Biochemist: The target is a YmaF family protein from Eubacteriales: MVNHYHFYKFNSLTGEKHSHRLTGYTEYMFGIGLFHFHVYFGTTSFNGHYHIYSGITGLPIKTAHGHKHKIAGRLNMANSHCHYYENYTHENIECTGGKILKRVLS

The starting antibody Fv, numbered sequentially along each chain, is: VH: QVQLVQSGAEVKKPGSSVKVSCKASGGNFRLWLIHWVRQAPGQGLEWMGIIIPINGEAYYNQRFKGRVTITADESTSTAYMELSSLRSEDTAVYYCARLYQYTGGEYEGDVWGQGTLVTVSS VL: DIVMTQTPLSLSVTPGQPASISCRSSQSLLDDDGGNYVHWYLQKPGQSPQLLIYEASNRASGVPDRFSGSGSGTDFTLKISRVEAEDVGVYYCMQTESEQITFGQGTKLEIK

Co-folded model of the target and the binder:
Amino acid sequence: MVNHYHFYKFNSLTGEKHSHRLTGYTEYMFGIGLFHFHVYFGTTSFNGHYHIYSGITGLPIKTAHGHKHKIAGRLNMANSHCHYYENYTHENIECTGGKILKRVLS
Amino acid sequence: QVQLVQSGAEVKKPGSSVKVSCKASGGNFRLWLIHWVRQAPGQGLEWMGIIIPINGEAYYNQRFKGRVTITADESTSTAYMELSSLRSEDTAVYYCARLYQYTGGEYEGDVWGQGTLVTVSS
Amino acid sequence: DIVMTQTPLSLSVTPGQPASISCRSSQSLLDDDGGNYVHWYLQKPGQSPQLLIYEASNRASGVPDRFSGSGSGTDFTLKISRVEAEDVGVYYCMQTESEQITFGQGTKLEIK
Repeated sequence: MVNHYHFYKFNSLTGEKHSHRLTGYTEYMFGIGLFHFHVYFGTTSFNGHYHIYSGITGLPIKTAHGHKHKIAGRLNMANSHCHYYENYTHENIECTGGKILKRVLS
Repeated sequence: QVQLVQSGAEVKKPGSSVKVSCKASGGNFRLWLIHWVRQAPGQGLEWMGIIIPINGEAYYNQRFKGRVTITADESTSTAYMELSSLRSEDTAVYYCARLYQYTGGEYEGDVWGQGTLVTVSS
Repeated sequence: DIVMTQTPLSLSVTPGQPASISCRSSQSLLDDDGGNYVHWYLQKPGQSPQLLIYEASNRASGVPDRFSGSGSGTDFTLKISRVEAEDVGVYYCMQTESEQITFGQGTKLEIK
């Protein structure tokens, strides 16, 4: 499997009657082949406040055009609360400039 | 500078268990994938399983039918392999290794332990 | 499980001559991304195995350029352009396309 990363964009699970959007790119892969994961971190969308998050993905889940990873965890505490999140990355983005541009244009 | 150092040789009786340790130094143990590979005398290499220390998940060669348990302790940078219900055909050298893998952007080559001889005899 | 079959199992080579070792898999190792997840190892006498070639054709760091790998799908080859005395040992192919990682039987290389 060629080295790569993933885009992710999703909302945290609803808690305290609101949620936050997690959007970003993972780090490049850790591991090889089917035994790999990605590190991710960032800040959520701002909705009067934001949360910091970090974690590692699950292992690859095969898709029609590549693979994706489960992203699950807990947002860091902010404004005396936190949220859980559980979703998936988009399919892998390989370390070639043309593939990134092709994905953006298509 | 990066090393995997294994526990010493063991002699065991059939039906008992053995637990081999593998201590890492000079690297980011929690982000490594640690494999266990064995080699019976005069035979080839046999993959036993893998652990991902950062989340503690292990995956096994199904041929061992649940006799193998692989664990890791991040606080001591040590992986463990326990083989239960030992048989004479389990006599082998047991290796731990961080095989070839990416670490976020760069390829890192293999690091192997020195091997641990486990002898199973009555 | 994906069976990896090496040929020959034993090879005796005059120093300075080329050597070639074949590895055949029971299933395609060509991933959807175009990569081939087969790797070559050398185990020198009395030593732990060491990586030579990863992902069919990439030389590991510190491996002399006389070692090369090729192939795709089910048929893979390790070549040594000029065998040296330090190349003696047992050569293994290994696949990581499957969750059940498997090795070939090994090819013992000796100097004639």

Structural biologist: The structures and binding effects here are all computed, not measured.

Biochemist: Is VL glutamate 99 to valine expected to increase affinity?

Structural biologist: No change is expected. In CDR-L3, the glutamate only grazes target Leu34 and Phe35. Valine settles against both, a reasonable hydrophobic match that brings no clear benefit.

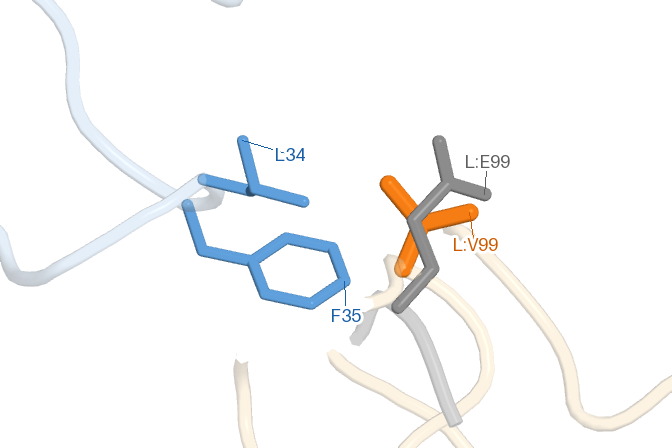
VL glutamate 99 to valine beside target Leu34 and Phe35, with the old side chain gray, the new one orange and target residues blue. Here and below, any dashes link polar atoms that lie close in one sampled model; some don't hold up in repeat predictions, and the text doesn't count them.

Biochemist: VL aspartate 33 to arginine: good idea or bad idea?

Structural biologist: Neither; predicted binding holds steady. This CDR-L1 aspartate touches target Met1 and hydrogen-bonds to the Val2 backbone, but sits near the like-charged Glu94. Arginine makes a salt bridge with that glutamate while giving up the hydrogen bond. VL Asp32 also loses its salt bridge to target Lys62, and VH Asn55 its contact with target Ile56, so gains and losses may cancel.

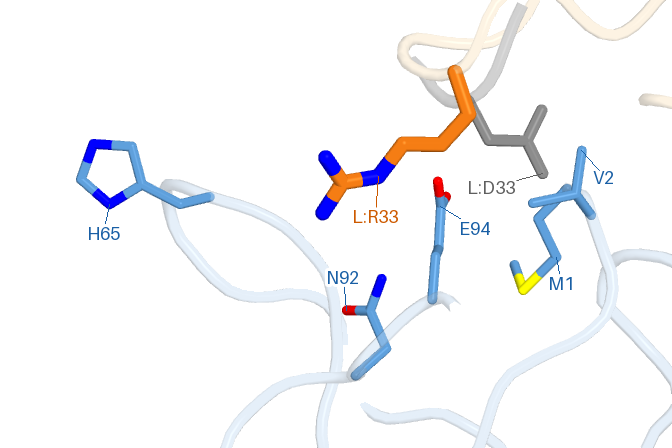
VL aspartate 33 to arginine, with target Met1, Val2 and Glu94.

Biochemist: Should VH tyrosine 100 to threonine go into affinity maturation?

Structural biologist: It's optional; modelled binding seems unaffected. The CDR-H3 tyrosine rests on target Ile32, which threonine hardly reaches. That suggests the ring contributes little.

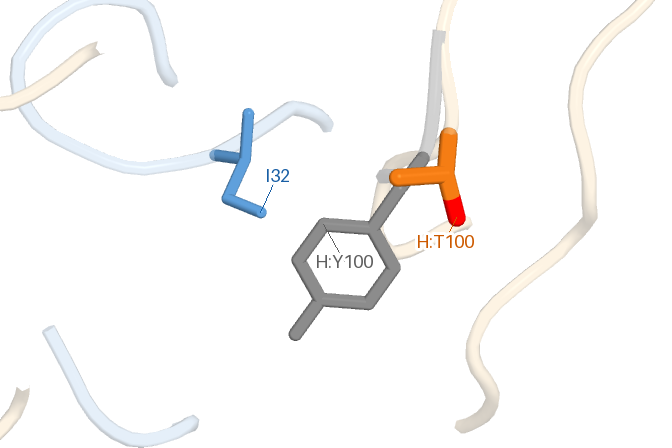
VH tyrosine 100 to threonine, with target Ile32.

Biochemist: Do VH tyrosine 102 to valine, VL tyrosine 37 to phenylalanine and VL glutamate 99 to glycine give stronger binding than the running best?

Structural biologist: No, predicted binding weakens. The mutant has no reliable placement, so I can only reason from the old contacts. VH Tyr102 lies against target Asn3 and Met29, which valine may be too short to reach. Phenylalanine lacks the hydroxyl that VL Tyr37 offers to the backbone of target Met1 and Val2, and glycine could loosen CDR-L3. Any of these might contribute.

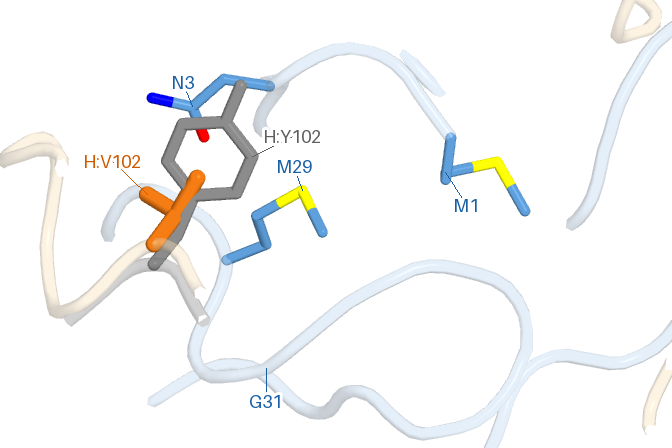
VH tyrosine 102 to valine, with target Asn3, Met29 and Gly31.

Biochemist: Is VH asparagine 55 to threonine with VH tyrosine 102 to phenylalanine an upgrade?

Structural biologist: More of a predicted sidegrade. Threonine keeps the CDR-H2 contact with target Ile56. Phenylalanine retains the packing on target Asn3 and Met29 and the backbone hydrogen bond with Gly31, and also reaches Ile32. The tyrosine's hydroxyl looks dispensable.

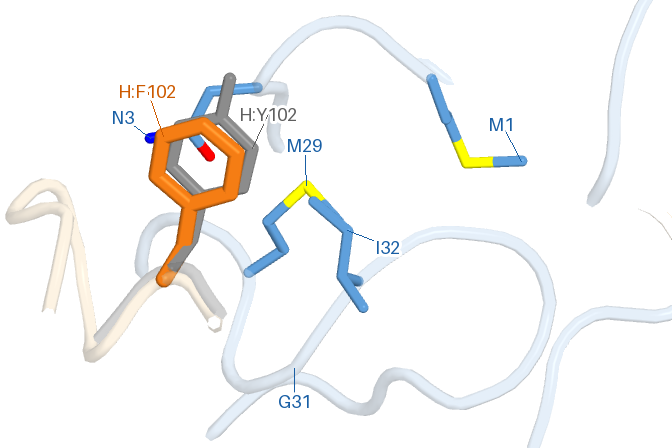
VH tyrosine 102 to phenylalanine, with target Asn3, Met29, Gly31 and Ile32.

Biochemist: Are VH isoleucine 54 to methionine and VL glutamate 55 to leucine expected to raise affinity?

Structural biologist: No, it's expected to stay about level. Methionine keeps target Ile56 but loses Phe37, which VH Leu33 picks up in place of target Gly31. In CDR-L2, leucine packs against target Ile32, where glutamate only brushes Met1 and Ile32. The packing seems mostly redistributed.

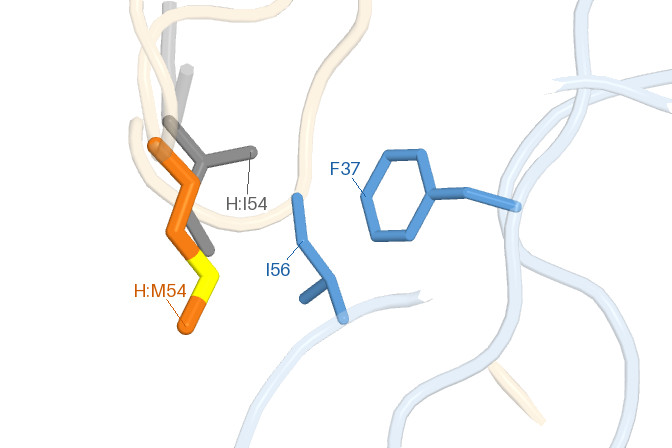
VH isoleucine 54 to methionine, with target Phe37 and Ile56.

Biochemist: VH glutamine 101 to arginine, VH threonine 103 to valine and VL aspartate 33 to leucine: good idea or bad?

Structural biologist: Bad, by the prediction; binding drops sharply. In the running best, the glutamine lies against target Gly31, the threonine against Phe30, and the aspartate bonds to the Val2 backbone. Arginine might crowd that close approach, and leucine's side chain cannot hydrogen-bond. Without a dependable model of the bound mutant, the cause stays open.

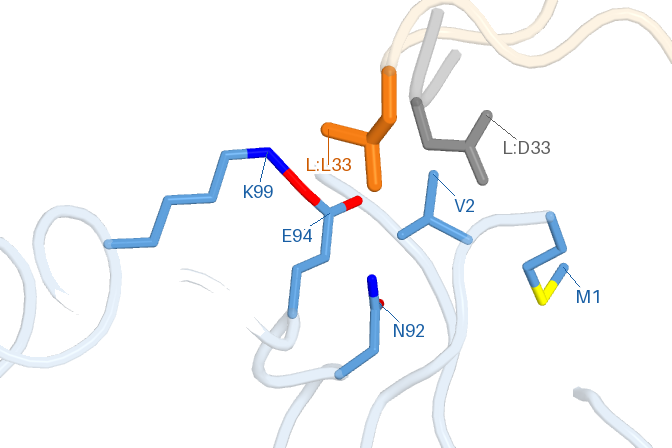
VL aspartate 33 to leucine, laid onto the earlier design's pose, with target Met1, Val2 and Glu94.

Biochemist: Should VL tyrosine 37 to alanine and VL serine 98 to glycine go forward?

Structural biologist: They're optional, with predicted binding unaffected. Alanine abandons the tyrosine's bonds to the backbone of target Met1 and Val2, and the salt bridge from VL Asp32 to target Lys62 goes too. However, VL Asp31 gains a bond to the target's Met1 backbone, perhaps compensating. VL position 98 stays at the fringe, near target Leu34.

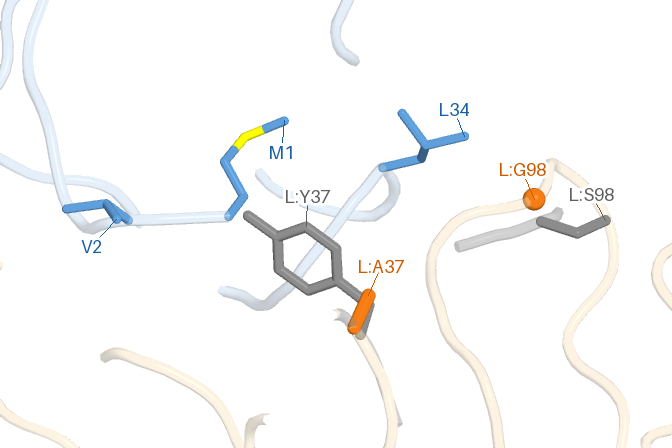
VL tyrosine 37 to alanine and serine 98 to glycine, with target Met1, Val2 and Leu34.

Biochemist: Do VH glycine 104 to leucine, VL aspartate 33 to asparagine and VL serine 98 to glutamate strengthen binding?

Structural biologist: No, computed binding is far weaker, and no convincing pose emerges. VH Gly104 makes a backbone hydrogen bond with target Met29, and a bulky side chain could disrupt that pairing. But asparagine also alters a contact at the target's N-terminus, and glutamate puts charge near its hydrophobic Leu34 and Phe35, so I can't blame one mutation.

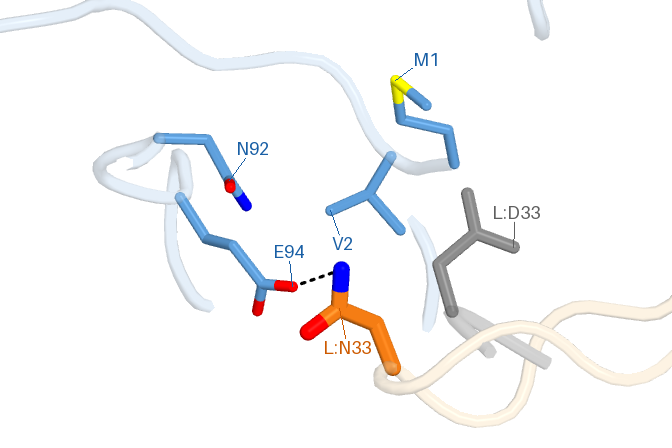
VL aspartate 33 to asparagine, with target Met1, Val2 and Glu94.

Biochemist: Is VH glutamine 101 to asparagine alone an upgrade?

Structural biologist: No, a predicted downgrade. Asparagine keeps the amide but is one methylene shorter, so it may miss the fit against target Gly31 or change the loop's shape. Its own contacts are uncertain. The starting design remains the running best.

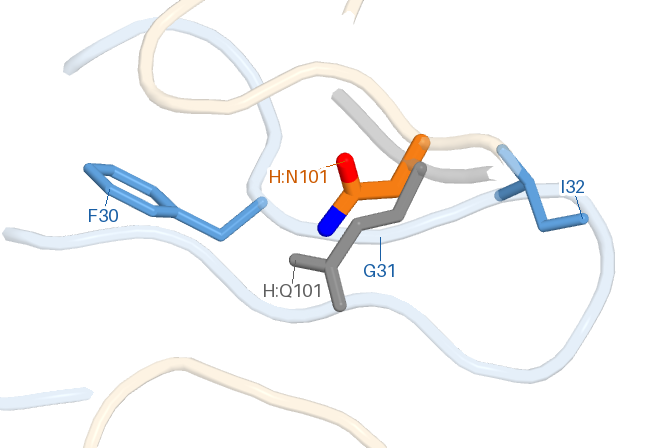
VH glutamine 101 to asparagine, with target Phe30, Gly31 and Ile32.

Biochemist: Are VH threonine 103 to isoleucine, VL glycine 35 to threonine and VL tyrosine 37 to glutamine expected to increase affinity?

Structural biologist: Yes, an increase is expected, and this mutant becomes the running best. Isoleucine meets target Phe30 as threonine does, but with a wholly nonpolar side chain that plausibly suits the ring better. In CDR-L1, the tyrosine's hydrogen bonds disappear, both new residues lightly touch target Met1, and VL Asp31 bonds to its backbone. The three mutations' contributions can't be separated.

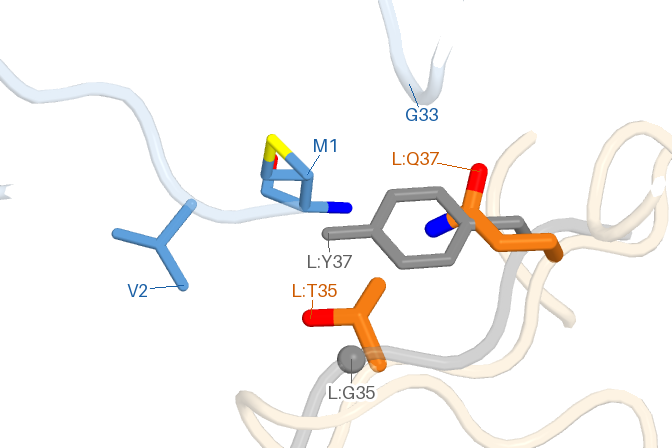
VL tyrosine 37 to glutamine and glycine 35 to threonine, with target Met1, Val2 and Gly33.

Biochemist: On that background, VH isoleucine 50 to tyrosine, VH isoleucine 52 to phenylalanine and VL glutamate 97 to tyrosine: good idea or bad?

Structural biologist: Bad; predicted binding falls steeply. The two CDR-H2 isoleucines cover target Phe35, Phe37 and Leu59, while the glutamate skims Leu34. Three aromatic rings may overfill this area, though the mutant can't be placed well enough to tell.

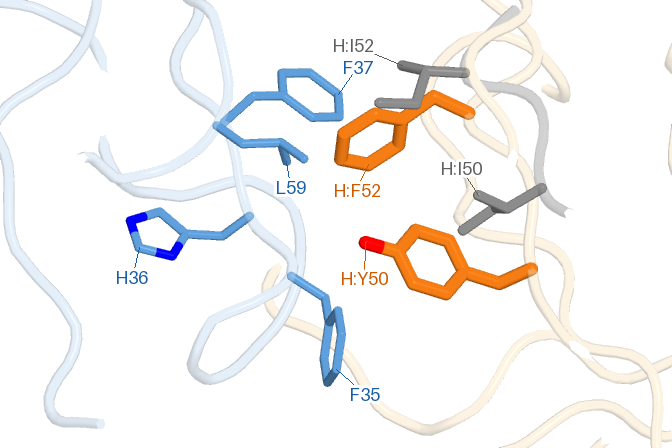
VH isoleucine 52 to phenylalanine and isoleucine 50 to tyrosine, with target Phe35, Phe37 and Leu59.

Biochemist: Should VH leucine 31 to tyrosine and VL aspartate 33 to threonine go into affinity maturation?

Structural biologist: Yes, they're predicted to boost binding, and both join the running best. In CDR-H1, tyrosine spans target Phe30 and Phe37, whereas leucine in this background covers only Phe30. Threonine keeps the bond to the target's Val2 backbone and removes a negative charge beside Glu94. Nearby, VL Asp31 gains packing on target Met1, and VL Asp32 touches target Gly66 and bonds to His67. Either mutation, or both, could be responsible.

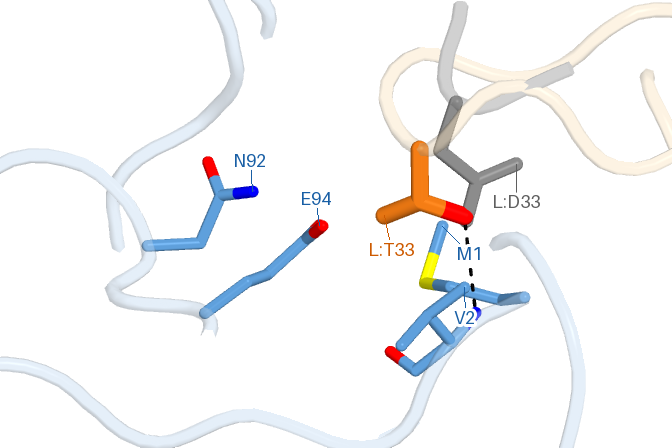
VL aspartate 33 to threonine, with target Met1, Val2 and Glu94.

Biochemist: Does VH tyrosine 100 to proline give stronger binding than the running best?

Structural biologist: Yes, stronger binding is predicted, so proline is carried forward. Both residues only graze target Ile32 here, so their own contacts don't explain it. VH Tyr102 now packs against that isoleucine, and proline's constrained backbone may hold CDR-H3 in a favorable shape.

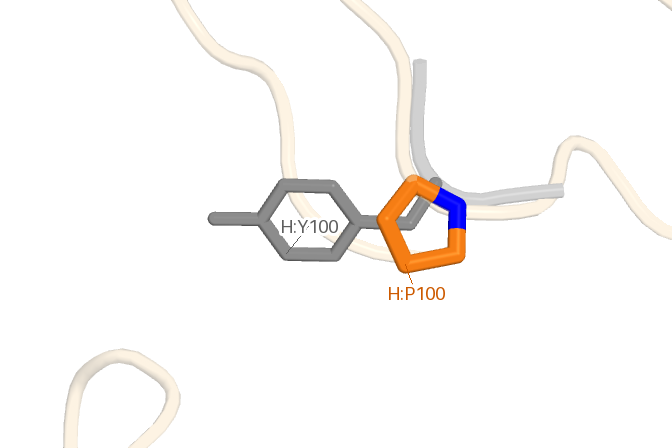
VH tyrosine 100 to proline, with no target residue close enough to be drawn.

Biochemist: Is VH tyrosine 31 to phenylalanine with VL glutamate 55 to isoleucine an upgrade?

Structural biologist: No, a predicted downgrade. Phenylalanine still covers target Phe30 and Phe37, while isoleucine trades the glutamate's hydrogen bond to the target's Met1 backbone for packing on Ile32. That bond may matter: the earlier, neutral mutant with leucine here had no such bond to lose. Still, the missing tyrosine hydroxyl could also contribute.

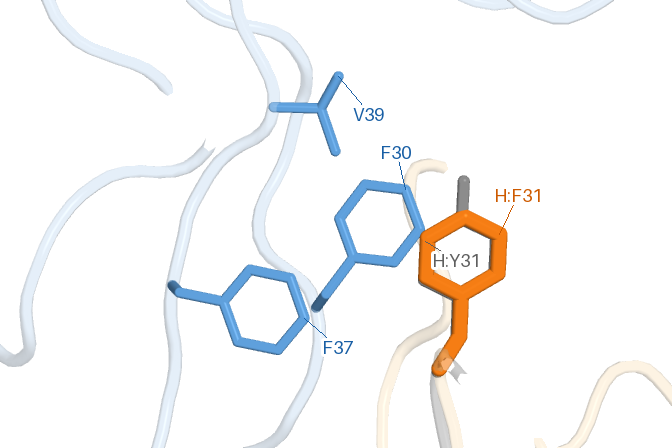
VH tyrosine 31 to phenylalanine, with target Phe30, Phe37 and Val39.

Biochemist: Which design is best overall?

Structural biologist: The one carrying VH Tyr31, Pro100 and Ile103 with VL Thr33, Thr35 and Gln37: VH: QVQLVQSGAEVKKPGSSVKVSCKASGGNFRYWLIHWVRQAPGQGLEWMGIIIPINGEAYYNQRFKGRVTITADESTSTAYMELSSLRSEDTAVYYCARLPQYIGGEYEGDVWGQGTLVTVSS VL: DIVMTQTPLSLSVTPGQPASISCRSSQSLLDDTGTNQVHWYLQKPGQSPQLLIYEASNRASGVPDRFSGSGSGTDFTLKISRVEAEDVGVYYCMQTESEQITFGQGTKLEIK

It is predicted to bind far better than the start, with moderate confidence in the modelled interface.

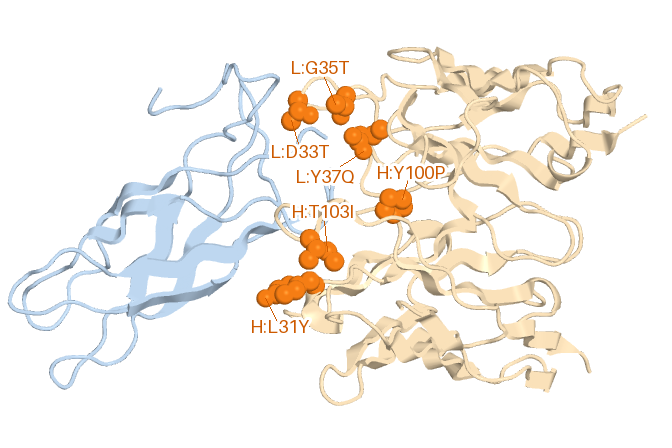
The whole final complex, with the target pale blue, the binder pale orange and side chains that differ from the start as orange spheres.

Biochemist: So what does this target want from a binder?

Structural biologist: The predictions favor hydrophobic cover for target Phe30, Phe35 and Phe37: tyrosine at VH 31 and isoleucines at VH 50, 52 and 103. They favor a CDR-H3 that pairs with the backbone of target Met29 and Gly31, with proline at VH 100, glutamine at 101, an aromatic ring at 102 and glycine at 104. At the target's N-terminus, they favor hydrogen-bonding partners such as VL Asp31, Thr33, Thr35 and Glu55, with VL 33 small and uncharged beside target Glu94.

They argue against shortening VH Gln101 to asparagine. More tentatively, since these mutations come in combinations, they disfavor aromatic bulk at VH 50 and 52, losing the ring at VH 102, a large side chain at VH 104, and a hydrophobic replacement for VL Glu55 once it bonds to the target.